A nanobody against a DUF1795 domain-containing protein from Planctomycetia

The surface covered by the starting nanobody combines a hydrophobic patch, a stretch of helix and a more polar, partly acidic area of β-strands. The target is a DUF1795 domain-containing protein from Planctomycetia, possibly one domain of a longer chain. All structures and outcomes here are model predictions, not experimental results.

Target sequence: MSASYEKFGVRFLYPENWAVAEEQLNEWPRSVSVQSPTGAYWELQVYPSRMSPVRLTNEVLEAMRQIYTDIESKAVTEDLWSVTAKGYDLDFFCLDFLITCSVRCFRVGSRTCLLTCQAESREFESQQAVFAAITKSLLDNA

Starting nanobody: QVQLVETGGGLVQPGGSLRLSCTASGFTLNSFFMTWYRQAPGKQRELVAVIFVRTDKTNYTDSVRGRFTISRDNTKNMVYLQMNSLKPEDTAVYYCNVNLRISWGQGTQVTVSS

Here is the predicted structure of the unmutated complex.
């Protein structure tokens, strides 16, 4: 069963047992996330102008490197249904927990979307198809 | 909307104790990673403690192991850091976070000085 989110020009479907959280910093960027009962985390940040996906994702990677000094990163260019996204696949330890994080940035119209999918690495593997379905539902309405 | 607010910092002498609190508002707390970080002047922000809520497993950076305890109260949407046997090197701004996000609150200053 799926639920629907529709606010500030963003619409996507997500599993109904996932929790929604919203964050607004000043006015932009705007943020919404959905989180599974098992700790999988899908977050969308929307910027009000066309920004460089490479620059924005590099800023994210640099922020992560300042915290997780052993972070492993792989640059990715990925075709997502209606857009091409740039970003990183990241693996790092949060103390003894192995975390997988996927960062993707793409432009939609006059705006820029930064998408982060994250979970403990085994959970990330089990939820990849769900992350993809949420993302596809977002892009189907873009 | 999600907000995380850190409180409980202050000035304390070496060997003293403080209890930091992190209040979550704007949602029912279902986060599975709750964390504390700290940032000393001129240094990078570093991870201090983590709790995986589903299993209640915790871990700590080596420099605080045995002295600091992370805990939570889901009924109050709160995360705590009990800090005992404080040392001058624990002086920092302390931040809480959920789900390992890279956005931060204002934090709470802890100063350990004689």
């Amino acid at each position: 069963m799926s639920a629907s989110y529709e606010k500030f020009g963003v619409r996507f479907l997500y599993p109904e047992n996932w929790a929604v959280a919203e964050e607004q910093l000043n006015e932009w960027p705007r943020s919404v996330s959905v989180q599974s009962p098992t700790g999988a985390y899908w977050e969308l940040q929307v910027y009000p102008s066309r920004m460089s996906p490479v620059r924005l994702t590099n800023e994210v990677l640099e922020a992560m490197r300042q915290i997780y000094t052993d972070i492993e990163s792989k640059a990715v260019t990925e075709d997502l249904w209606s857009v091409t996204a740039k970003g990183y696949d990241l693996d790092f330890f949060c103390l003894d927990f192995l975390i997988t994080c996927s960062v993707r940035c793409f432009r939609v119209g006059s705006r820029t979307c930064l998408l982060t999918c994250q979970a403990e690495s085994r959970e990330f593997e089990s939820q990849q198809a769900v992350f993809a379905a949420i993302t596809k539902s977002l892009l189907d309405n873009a | 909307q999600v907000q995380l607010v850190e409180t409980g910092g202050g000035l304390v002498q070496p060997g003293g104790s403080l209890r930091l609190s992190c209040t979550a508002s704007g949602f029912t707390l279902n986060s599975f990673f709750m964390t504390w970080y700290r940032q000393a002047p001129g240094k990078q922000r570093e991870l201090v403690a983590v709790i995986f809520v589903r299993t209640d497993k915790t871990n700590y950076t080596d420099s605080v192991r045995g002295r600091f305890t992370i805990s939570r109260d889901n009924t109050k949407n709160m995360v705590y850091l009990q800090m005992n046997s404080l040392k001058p090197e624990d002086t920092a701004v302390y931040y809480c976070n959920v789900n390992l996000r890279i956005s931060w609150g204002q934090g709470t200053q802890v100063t350990v000085s004689s």

Residues are numbered sequentially along each chain, not by an antibody scheme. At the outset, binder F33, L47, V50 and F52 lie against the patch formed by target C94, L95, F97 and I99, while CDR3 reaches target E23, Q35, Y41 and M64. Each mutant is built on and compared with the working design, the best so far, which is initially the starting nanobody.

Mutant 1. If the binder takes on N59F, its engagement with the target will likely be severely impaired. In CDR2, binder N59 rests against target L95 and hydrogen-bonds to target D96. With phenylalanine, no reliable binding arrangement emerges. The ring cannot supply that hydrogen bond and may be too bulky beside this loop. The change is dropped.

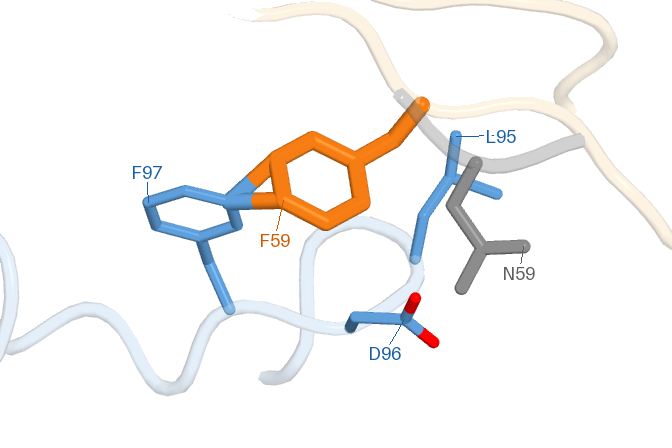
N59F is shown near target L95, D96 and F97, with the old side chain gray, the new one orange and target residues blue. Here and below, any dashes link polar atoms that lie close in one sampled model; some don't hold up in repeat predictions, and the text doesn't count them.

Mutant 2. The N30Q change is predicted to be neutral for binding. This CDR1 position hydrogen-bonds to target Q35 through its backbone before and after, which probably makes side-chain length unimportant. Binder V2 loses contact with target A21 at no evident cost. The working design keeps N30.

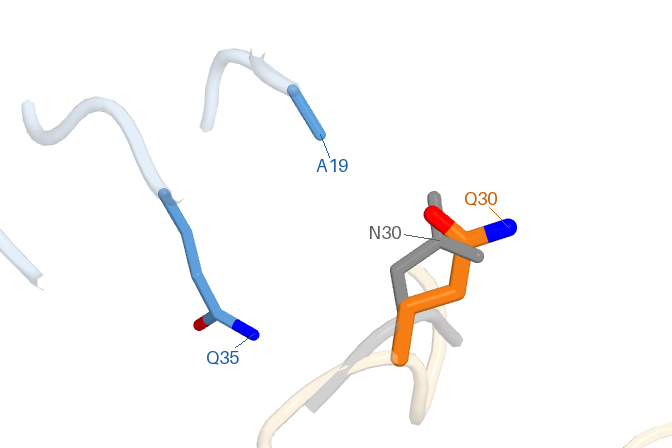
N30Q is shown with target A19 and Q35.

Mutant 3. For binding to the target, F27M with N30S is computed to be neutral. In CDR1, binder F27 has no persistent contact, and methionine only grazes target Q35. S30 also just brushes that glutamine, without the backbone hydrogen bond of N30, and binder V2 leaves target A21. These contacts appear to matter little here, and neither change is kept.

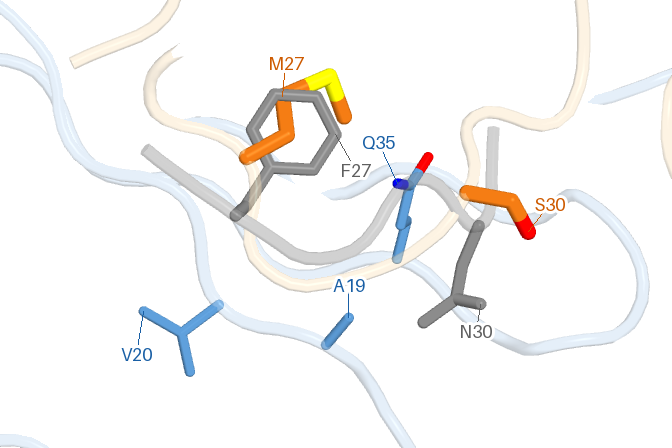
F27M and N30S are shown with target A19, V20 and Q35.

Mutant 4. With S31R and V50L made together, predicted binding goes up. In CDR1, binder S31 scarcely reaches target Q35, whereas the long, positive arginine forms salt bridges with target E23 and E43. In CDR2, L50 retains valine's contacts with target C94 and F97 but not L95. The binder shifts, bringing its F27 against target E23 and its F32 against target I99, while its V2 lets go of target A21 and E22. Charge pairing is a plausible source of the gain, although this mutant cannot separate the changes. Both enter the working design.

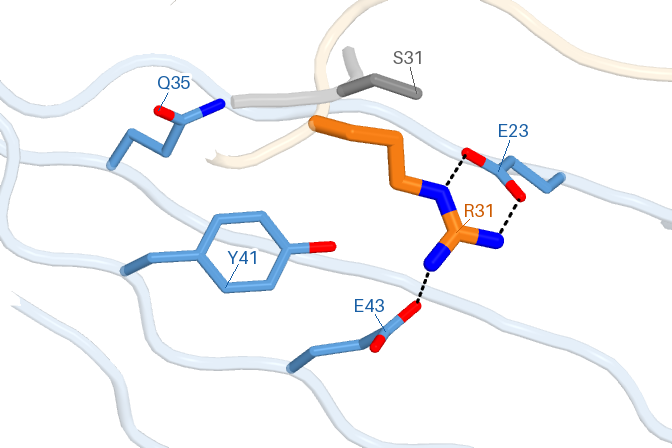
S31R is shown with target E23, Q35, Y41 and E43, with the old binder laid onto the new pose.

Mutant 5. Together, F52G and T55L render the binder far less sticky toward the target in the model. In CDR2, binder F52 lies against target F97, I99 and E120, and binder T55 touches target T38. Neither replacement holds a lasting contact. The binder moves, and its F27 and N30 lose their hold on target E23, A21 and Q35. Removing a ring from the hydrophobic patch is a likely cost, but the leucine may contribute. Both are discarded.

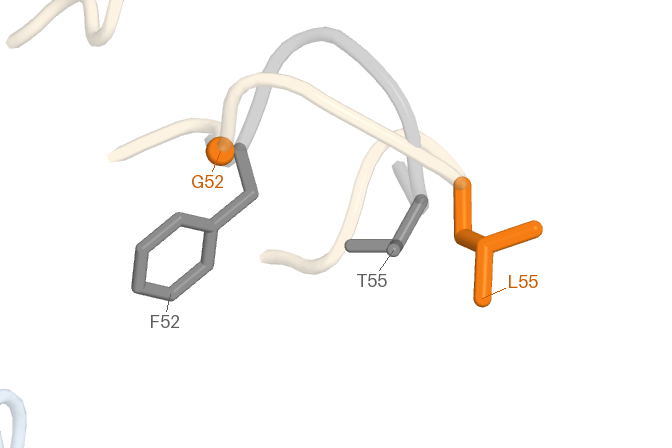
F52G and T55L are shown with the old binder laid onto the new pose and no target residue close enough to draw.

Mutant 6. With L100F in place, the binder is predicted to underperform the working design. In CDR3, binder L100 fits against target M64, T116 and Q118. Phenylalanine keeps Q118 but otherwise meets target F92, C94 and I99, and the binder shifts, losing the same F27 and N30 contacts. The larger, rigid ring seems to find hydrophobic partners at the expense of the overall fit. L100 stays.

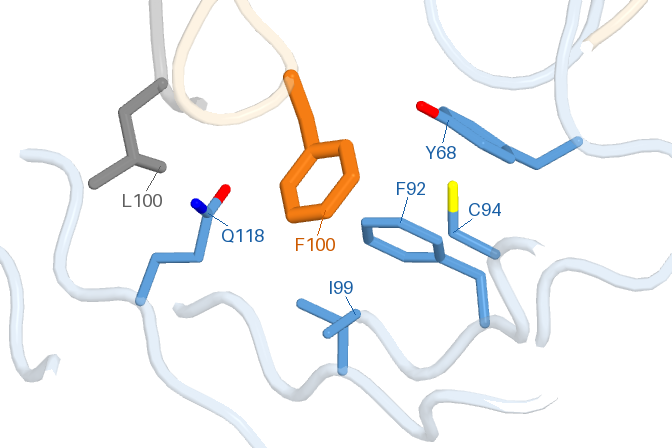
L100F is shown with target Y68, F92, C94, I99 and Q118, with the old binder laid onto the new pose.

Mutant 7. If the binder takes on N59Y and L100N, its engagement will likely be greatly weakened. In the working design, binder N59 hydrogen-bonds to the backbone of target L95 and touches target F97, while binder L100 contacts target M64. The mutant has no dependable modelled pose. Tyrosine may crowd the loop, as suspected for phenylalanine, and asparagine puts a polar group at a partly hydrophobic site. Their effects cannot be separated, and neither is kept.

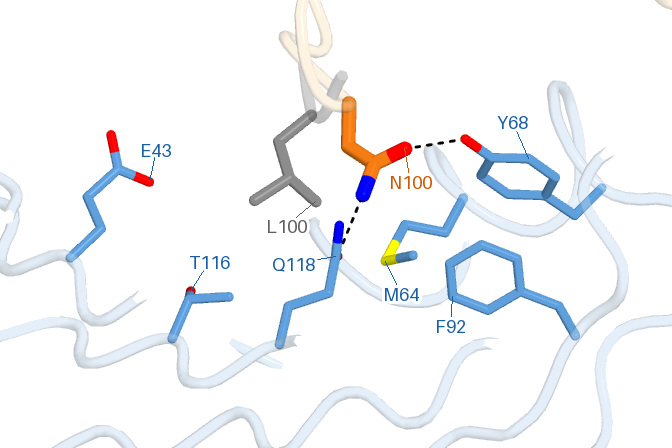
L100N is shown with target E43, M64, Y68, F92, T116 and Q118.

Mutant 8. The F52S change sharply hurts predicted binding. Serine still touches target F97 but loses the ring's contacts with target I99 and E120. The binder slips, and new contacts, including a hydrogen bond from binder Y37 to target Y68, do not compensate. This single change suggests that a small polar side chain covers too little of the patch. F52 stays.

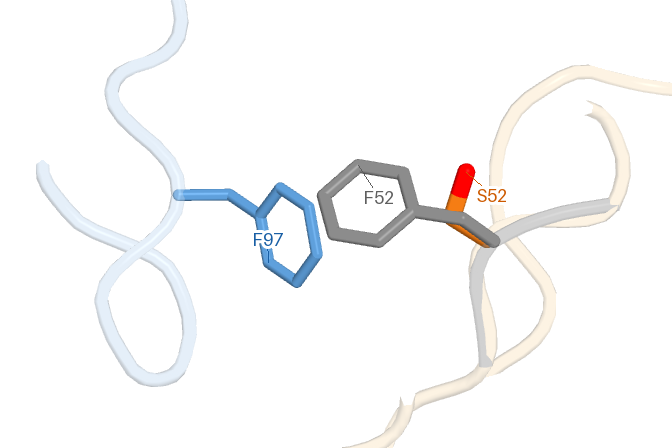
F52S is shown with target F97, with the old binder laid onto the new pose.

Mutant 9. For binding, T28D with F32R is computed to be strongly detrimental. In CDR1, binder T28 skims target E22 and E23, whereas aspartate makes no sustained contact, possibly because like charges repel. Binder F32 sits against target Y41, I99, Q118 and A119. Arginine trades these for a hydrogen bond to target Q35, and the pose shifts. Either change could be responsible, and both are dropped.

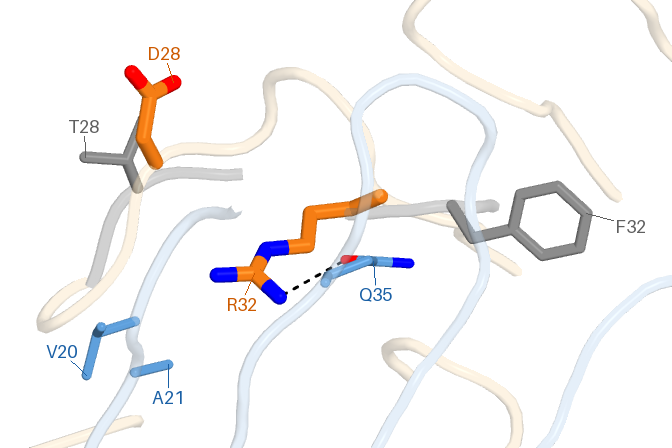
T28D and F32R are shown with target V20, A21 and Q35, with the old binder laid onto the new pose.

Mutant 10. When R31S and F33P are made in CDR1, predicted binding goes down steeply. Binder R31 pairs with target E23 and E43, and binder F33 lies against target Y68, F92 and C94. The mutant yields no trustworthy pose. It gives up both a charge and an aromatic ring, and proline may also distort the loop. The working design is unchanged.

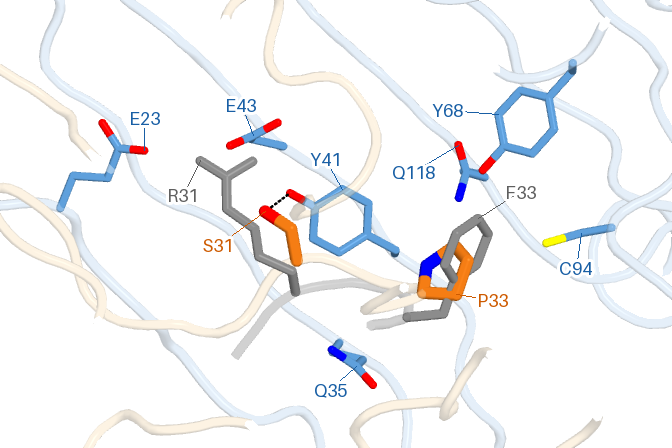
R31S and F33P are shown with target E23, Q35, Y41, E43, Y68, C94 and Q118.

Mutant 11. N30S alone renders the modelled binder no more or less sticky toward the target. Serine gives up asparagine's contact with target A21 but keeps the backbone hydrogen bond to target Q35. As with glutamine, the side chain seems to matter little. The change is not adopted here.

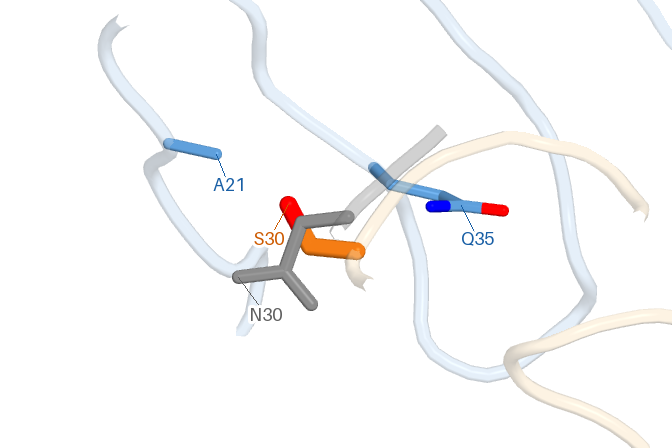
N30S is shown with target A21 and Q35.

Mutant 12. With F52P in place, the binder is expected to fall far short of the working design. Proline retains target F97 but loses target I99 and E120, and the binder is again displaced. Taken with glycine and serine, this suggests that the position needs the reach of a large hydrophobic side chain. F52 is retained.

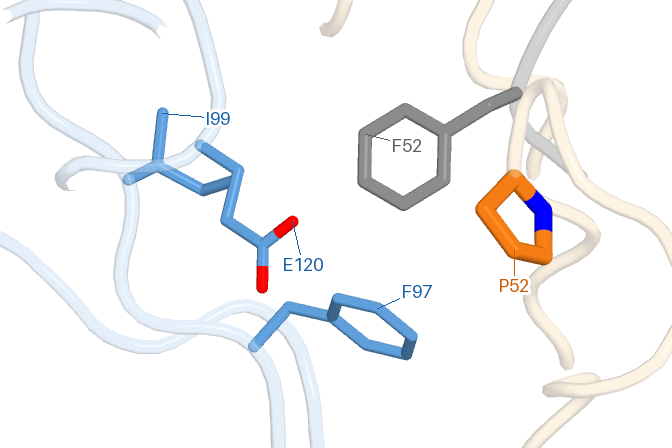
F52P is shown with target F97, I99 and E120, with the old binder laid onto the new pose.

Mutant 13. If the binder takes on L50V, its engagement will likely be enhanced. Valine keeps leucine's contacts with target C94 and F97 and regains target L95, although binder F52 loses target E120. The shorter, branched side chain apparently fits this loop better. The change enters the working design, which now differs from the start only by S31R, so the gain in mutant 4 can be assigned to arginine.

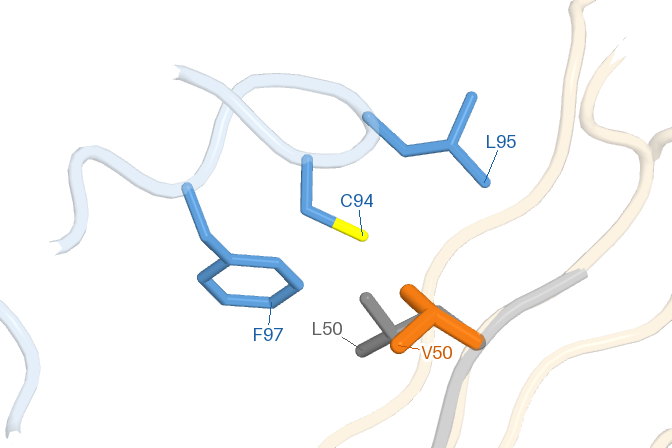
L50V is shown with target C94, L95 and F97.

Mutant 14. The paired changes T55H and N59Q badly hurt predicted binding. Histidine loses threonine's contact with target T38. Glutamine touches target L95, D96 and F97 but lacks asparagine's hydrogen bond to the L95 backbone. Binder R54 and I102 also lose contact with target Q35 and A63, respectively. Position 59 may need a short polar side chain, but T55H could share the cost. Neither is kept.

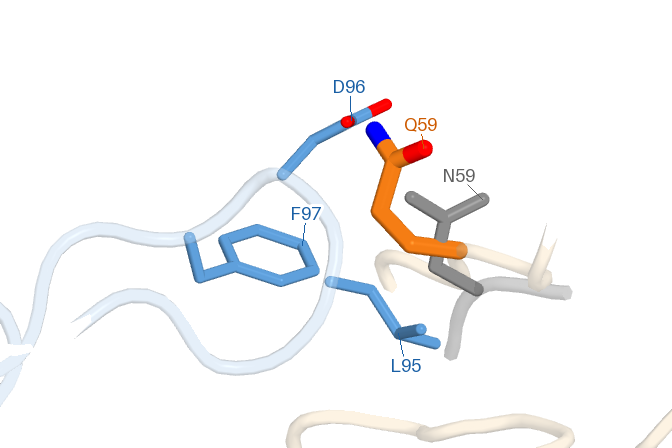
N59Q is shown with target L95, D96 and F97.

Mutant 15. For predicted binding, R54G with I102L is neutral. In CDR2, binder R54 touches target Q35 and hydrogen-bonds to the backbone of target S36. Glycine instead bonds to Q35 through its own backbone, and binder V53 moves against that residue. In CDR3, L102 keeps isoleucine's contact with target A63 and adds target I67 on the helix. Both positions may be tolerant, or the effects may cancel. Neither change is adopted.

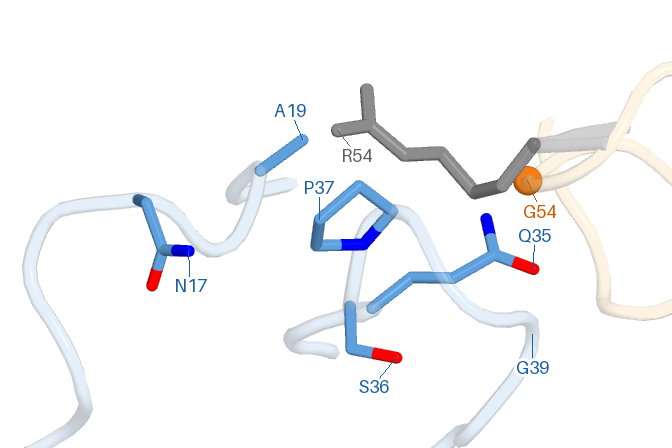
R54G is shown with target N17, A19, Q35, S36, P37 and G39.

Mutant 16. With N30S and F32N made together, predicted binding goes up. S30 keeps the backbone hydrogen bond to target Q35 but loses the one from asparagine's side chain. N32 gives up the ring's contacts with target I99 and A119, stays against target Y41, and hydrogen-bonds to target Q35, Q118 and the backbone of G39. Binder R54 trades its bond to the target S36 backbone for one to the Q35 backbone. Because N30S was neutral on an earlier working design, the gain probably comes from N32, whose compact amide can both donate and accept hydrogen bonds. Both changes are carried forward.

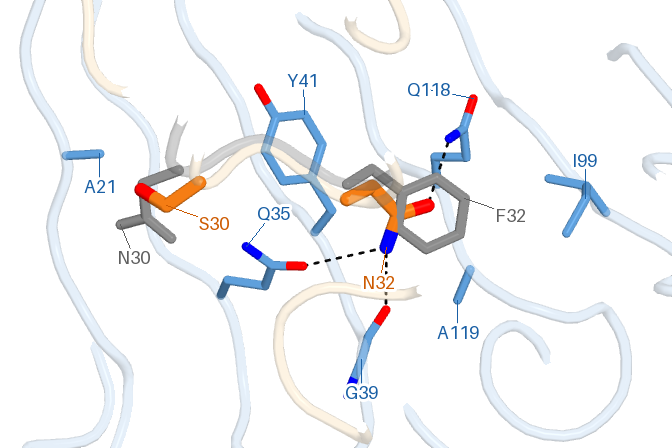
N30S and F32N are shown with target A21, Q35, G39, Y41, I99, Q118 and A119.

Mutant 16 is the best design overall. It differs from the start by N30S, S31R and F32N, has a confidently modelled interface and is predicted to bind far better.

Final nanobody: QVQLVETGGGLVQPGGSLRLSCTASGFTLSRNFMTWYRQAPGKQRELVAVIFVRTDKTNYTDSVRGRFTISRDNTKNMVYLQMNSLKPEDTAVYYCNVNLRISWGQGTQVTVSS

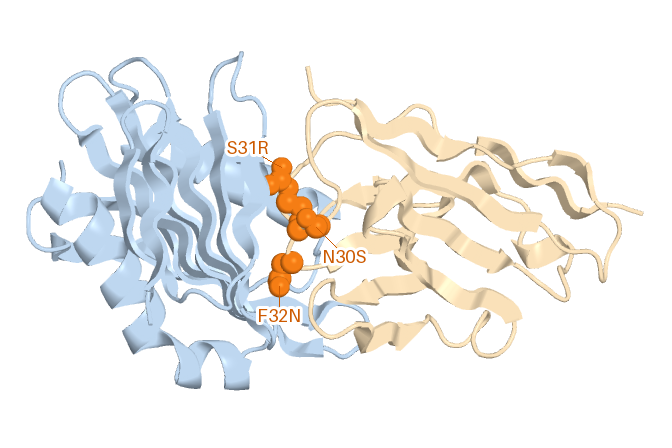
The final complex shows the target in pale blue, the binder in pale orange and the side chains that differ from the start as orange spheres.

The predictions favor a binder that meets each part of this surface with matching chemistry. On the polar side, they favor arginine at binder position 31, facing target E23 and E43, and probably a small amide at 32, among target Q35, G39 and Q118. On the hydrophobic side, they favor phenylalanine at binder 52 over target F97 and I99, valine rather than leucine at 50, and leucine rather than phenylalanine at 100. Asparagine at binder 59 suits the loop at target L95, and every mutant replacing it fares much worse. Binder F33 and T55 are also worth keeping, though they are changed only in pairs, while position 30 accepts asparagine, glutamine or serine. The predictions argue against small residues at binder 52, aromatic rings at 59 and, less certainly, aspartate at 28, arginine at 32 and proline at 33.